The target is a glyoxalase/bleomycin resistance protein/dioxygenase superfamily protein from Pseudomonadota.

Target sequence: MGIYTDQQDEMQAFYERVIGLAVSDQGVAQKFKRRIVFMTASPLQHHQFVLVQRQPEDPPRGPLFQVSFKVQSLAALRVVHARALEHGARNFRPLNHGNSWSLYFNDPEDNVVEVYLETPWYLPQPFADDLDLSLDDAEIERLTEARVLACPGACTAEAWSQRMGQRLEPSTPTSTTSTPAAPGAARATAP

Starting minibinder sequence: GRQVTVTVRLDEKPHLVFVEVDGERVPLFVNLPPNQKYRIVATLKRHGDEKFLVVDSSEPIPD

Modelled complex:
Amino acid sequence: MGIYTDQQDEMQAFYERVIGLAVSDQGVAQKFKRRIVFMTASPLQHHQFVLVQRQPEDPPRGPLFQVSFKVQSLAALRVVHARALEHGARNFRPLNHGNSWSLYFNDPEDNVVEVYLETPWYLPQPFADDLDLSLDDAEIERLTEARVLACPGACTAEAWSQRMGQRLEPSTPTSTTSTPAAPGAARATAP
Amino acid sequence: GRQVTVTVRLDEKPHLVFVEVDGERVPLFVNLPPNQKYRIVATLKRHGDEKFLVVDSSEPIPD
């Protein structure tokens, strides 16, 4: 995913400090004469995110809807919330999508950022409750499970992944079955 | 995690406020009505070297 920036050093520092990305590569793109910074948090991916120097011919705001970054725990989500607040992020919206626990905020250039983790459940989307990060993890999990159990069409994340995997399989003349990794169920819903 | 008791005044409805614990500035995650003073019992949690507090109980108290 890529975004344009007018304040490249400040924006790079924001994503390093709040999200934990590192610069994997950077330079001036020879064809377009603009600075590009490539960033990742994974040694298996050259870049998950890029910052592109805005030029006068670019639109004042691009068609970017949002960027999303996965974390591994509600504890990590809370730490990101505190870091983002300290580094000038605004418009915080912690939301429970049922499939994911998500935190939305605006970065210093007013881009919508989502930080999320996947839950063990699936719930038909679009859906959002408030996510109360003042509760401990066990209570958040209990409330999410109760909401899922009350929702027609809800199931485990594993069951949803299996059904989605079947829908994505091409028609084949031989039955070879593979179990796909569960896809992320977090949706891009900017407030 | 360790429980702590803190006193805070919420003038607006933030998702978190910073409080002092053992001389360190720690985020406390809150979901409480604003324009109110509270006594909050909270549990100290960690993620790596970073700390935060989640609420066990709260009690409105007079200003």

All structures and binding outcomes here are computational estimates, and none has been measured.

The first mutant is F18N; relative to the reference (the best design so far, initially the starting one), predicted binding deteriorates. Binder Phe18, on strand 2, rests against Glu86 on a target helix, whereas Asn18 keeps no stable contact. The short polar amide probably cannot cover the surface that the ring reaches. Phe18 stays.

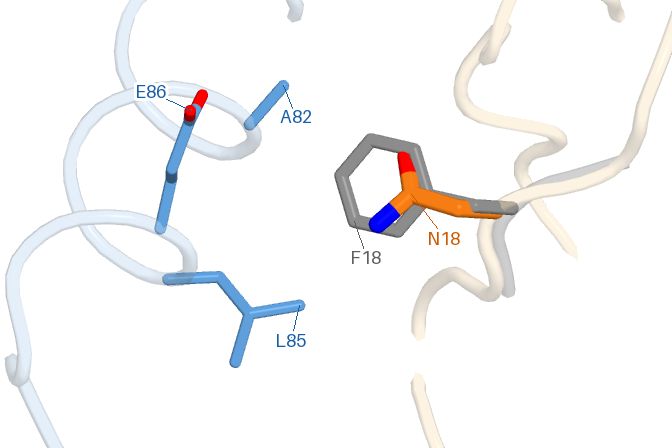
F18N near target Ala82, Leu85 and Glu86, with the old side chain in gray, the new one in orange and target residues in blue. Each close-up shows one of several predicted models, with close polar atoms joined by dashes; the text goes by what most predictions agree on, which may be fewer bonds.

Against the reference, L16V likely ties on binding. Binder Leu16, also on strand 2, lies against His81, Ala82 and Leu85 of the same helix. The shorter valine keeps His81 and Leu85 but loses Ala82. Either that contact matters little or valine's preference for strands offsets the loss. The edit is not carried forward.

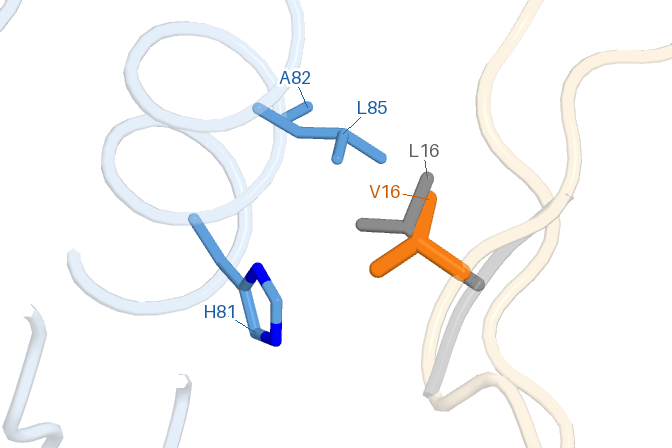
L16V beside target His81, Ala82 and Leu85.

In terms of predicted binding, F18M is a step backward from the reference. The contact between binder Phe18 and target Glu86 disappears again, and methionine finds no lasting partner. Since both a polar amide and a flexible hydrophobic chain fall short, the position seems to benefit from the broad, rigid shape of the ring, which is retained.

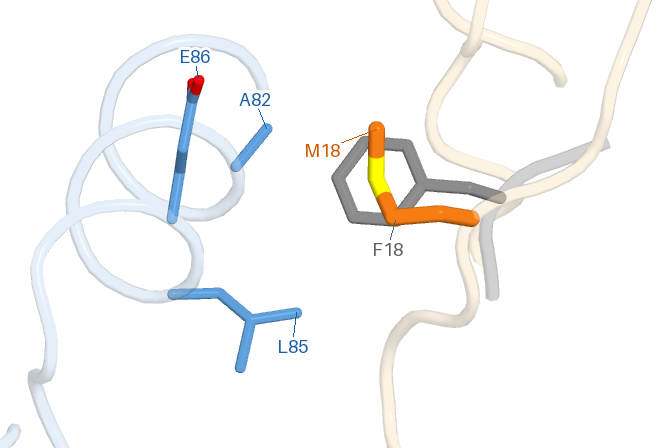
F18M with target Ala82, Leu85 and Glu86.

If F52L goes ahead, the reference is expected to be by far the better binder. Phe52, on binder strand 5, sits against target Ala75 and Arg78; with leucine there, the binder cannot be placed reliably on the target. An aromatic face suits both an alanine methyl and the long arginine side chain, and leucine may be too small to span them. The edit is dropped.

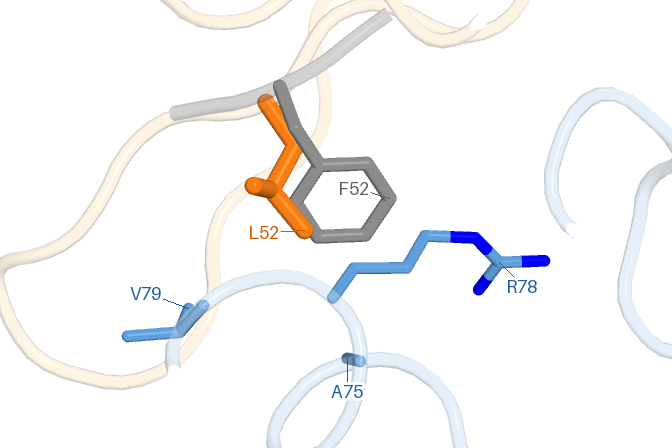
F52L near target Ala75, Arg78 and Val79.

Computed against the reference, L16I comes out positive for binding. Binder Ile16 touches the same target residues as leucine, His81, Ala82 and Leu85, while nearby binder Phe18 gains a contact with Leu85. Isoleucine branches at the beta carbon, as valine does, but is as large as leucine, so it may favor the strand without giving up Ala82. This mutant becomes the reference.

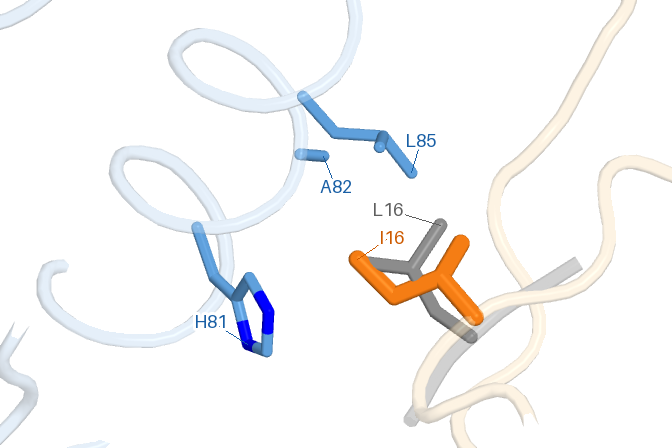
L16I beside target His81, Ala82 and Leu85.

With N31Y, modelled binding weakens relative to the reference. Asn31, in a binder loop, lies against target Asp132 and hydrogen-bonds to it. Tyrosine still touches Asp132, but reaches on to target Asp130 and makes its hydrogen bond there instead. The short amide's bond to Asp132 appears to be worth more than the wider contact, and Asn31 stays.

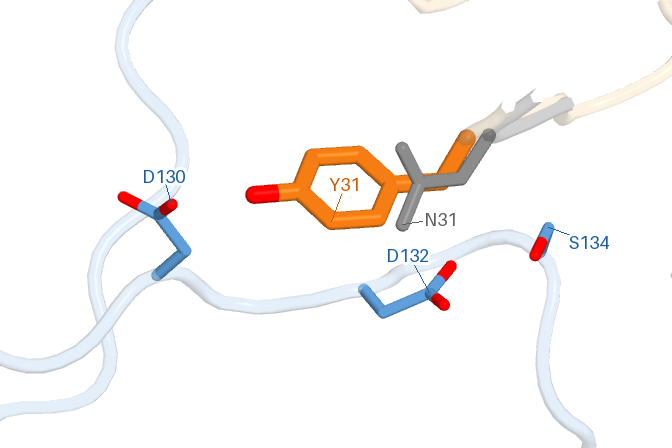
N31Y with target Asp130, Asp132 and Ser134.

Against the reference, V30T is predicted to lose on binding by a wide margin. Val30, in a binder loop, only grazes target Ser134, and threonine does the same, so the contacts do not explain the result. Swapping a methyl for a hydroxyl might disturb the binder's own packing between Phe29 and Asn31, both of which touch the target. Val30 is kept.

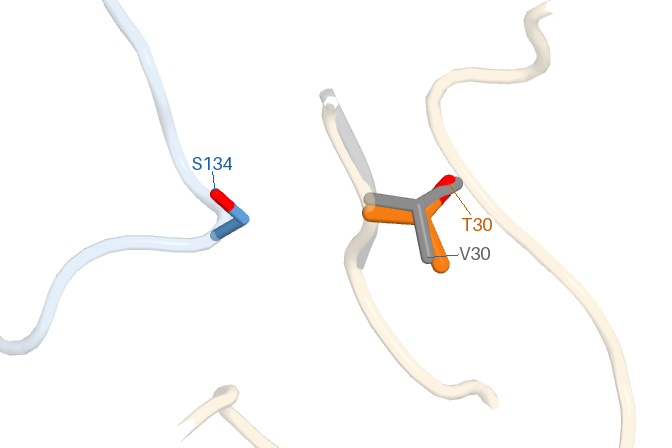
V30T near target Ser134.

In terms of computed binding, K45G is an improvement over the reference. Lys45, on binder strand 4, merely brushes target Asp136, and glycine has no persistent contact. Elsewhere, binder Val54 gains target Ser134, binder Asp56 comes close to the like-charged Asp136, and binder Phe18 loses target Leu85. Removing the long lysine may let strand 5 settle differently against the target loop, though these mixed changes give no clear cause. The reference now carries L16I and K45G.

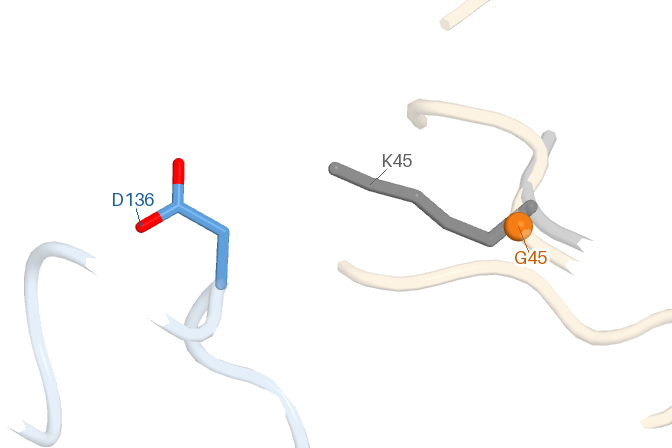
K45G near target Asp136.

If D56N is made, the reference is predicted to remain much the stronger binder. Asp56, on binder strand 5, sits near target Asp136, so a neutral amide might seem a way to relieve repulsion. Instead, the mutant has no dependable bound arrangement. The contacts offer no explanation, although the carboxylate could have a role within the binder itself. Asp56 stays.

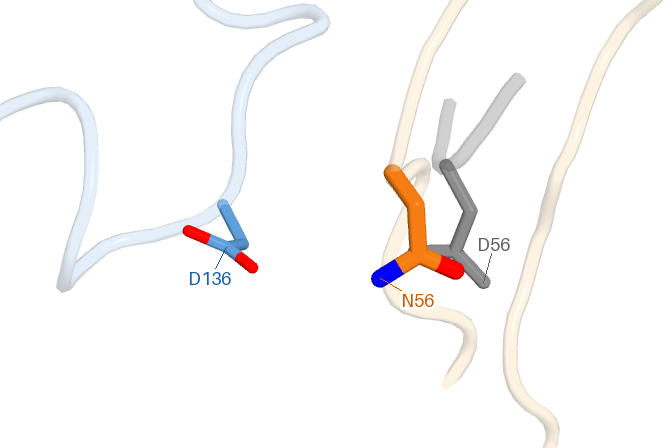
D56N near target Asp136, with the mutant laid onto the reference's pose.

Computed against the reference, H15L is strongly negative for binding. In the reference, His15 reaches from a binder loop to target Phe92 and Pro94. With leucine, the modelling finds no convincing complex. A flat imidazole can lie against aromatic and proline rings, and hydrophobic bulk alone apparently does not replace it. The edit is discarded.

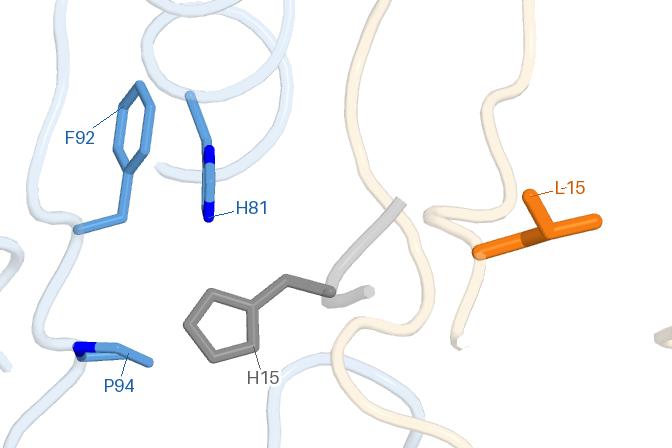
H15L laid onto the reference's pose, with target His81, Phe92 and Pro94.

For H15S, predicted binding deteriorates sharply relative to the reference. Where binder His15 meets target Phe92 and Pro94, serine leaves the placement of the whole binder uncertain. It retains some hydrogen-bonding ability but is probably too short to reach those rings. The reference is unchanged.

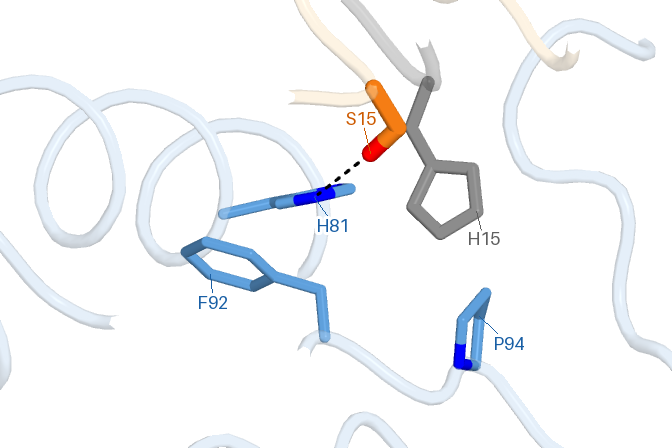
H15S with target His81, Phe92 and Pro94.

Against the reference, H15N is expected to lose heavily on binding. Asparagine can mimic some of histidine's hydrogen bonds, yet the fit against target Phe92 and Pro94 again gives way to an unreliable model. With leucine, serine and asparagine all faring badly, the ring itself is the likeliest requirement, and the binder keeps His15.

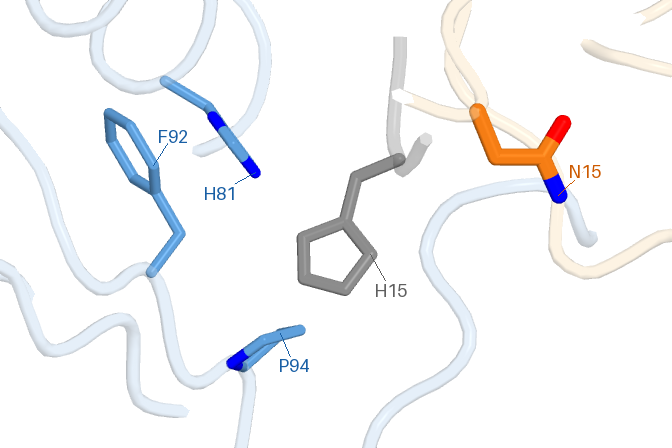
H15N laid onto the reference's pose, beside target His81, Phe92 and Pro94.

In terms of modelled binding, P14V is a step up from the reference. Neither proline nor valine at this binder loop position touches the target consistently, but binder Phe18 regains its contact with target Leu85. The effect is presumably indirect: lifting proline's backbone constraint may let the adjoining His15 and strand 2 sit better. P14V joins L16I and K45G in the reference.

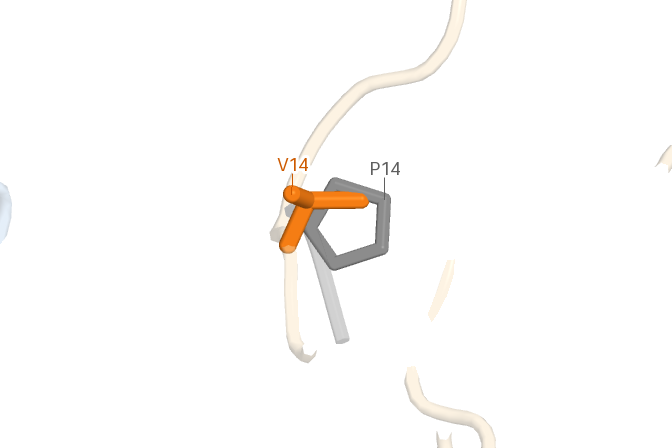
P14V, with no target residue close enough to be drawn.

If V54I goes ahead, the reference is expected to be the better binder. Val54, on binder strand 5, contacts target Arg78, Ser134 and Asp136, and isoleucine meets the same residues. The contacts alone do not account for the loss, but the extra carbon may crowd a space that valine already fills. Val54 is retained.

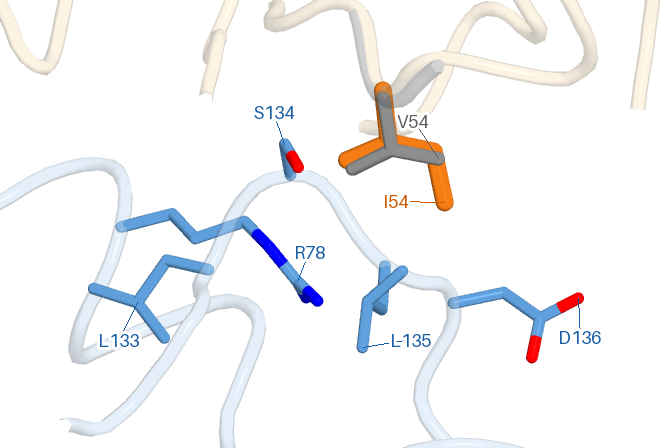
V54I among target Arg78, Leu133, Ser134, Leu135 and Asp136.

Computed against the reference, R25A comes out heavily negative for binding. Arg25, on binder strand 3, forms a salt bridge with target Glu86. Alanine has neither the charge nor the reach, and no trustworthy binding mode emerges. This suggests that the ion pair helps hold the binder's sheet in position on the helix. Arg25 stays.

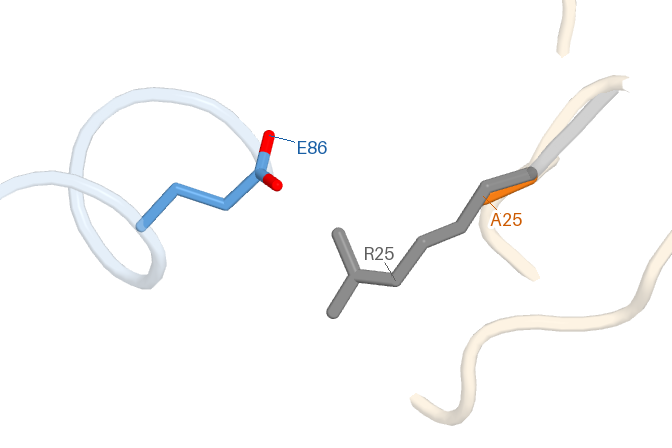
R25A laid onto the reference's pose, near target Glu86.

The best design overall combines P14V, L16I and K45G. It is predicted to bind far better than the starting design, with a confidently modelled interface.

Final sequence: GRQVTVTVRLDEKVHIVFVEVDGERVPLFVNLPPNQKYRIVATLGRHGDEKFLVVDSSEPIPD

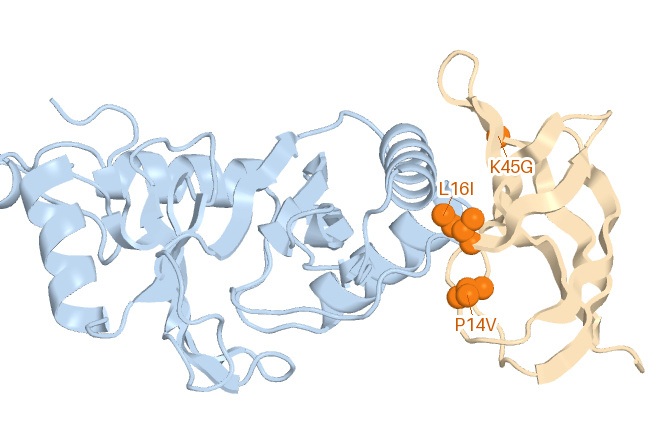
The final complex, with the target in pale blue, the binder in pale orange and the side chains that differ from the start as orange spheres.

The predictions favor a binder that lays a sheet across the target helix from Ala75 to Glu86 and also reaches the target loop from Asp132 to Asp136. On the helix, they favor aromatic rings at binder position 52, against Ala75 and Arg78, and at position 18, against Leu85 and Glu86. Binder position 16 suits an aliphatic side chain, isoleucine being the best tried, and position 25 a long, positively charged one paired with Glu86. Beyond the helix, they favor binder His15 against target Phe92 and Pro94, binder Asn31 bonded to target Asp132, and a compact valine at binder position 54.

Other contacts persist but are untested. Binder Pro27, Phe29 and His47 lie along the helix, binder Glu50 forms a salt bridge with target Arg83, and binder Val55 shares a backbone hydrogen bond with target Ser134.

At the binder's margins, the predictions favor Val14 and Gly45, along with keeping Val30 and Asp56, although none packs firmly on the target. They argue against replacing the rings at binder positions 15, 18 and 52 with smaller or more flexible side chains, enlarging positions 31 or 54, removing the Arg25 salt bridge, or assuming that a slight contact or a nearby like charge makes a residue safe to change.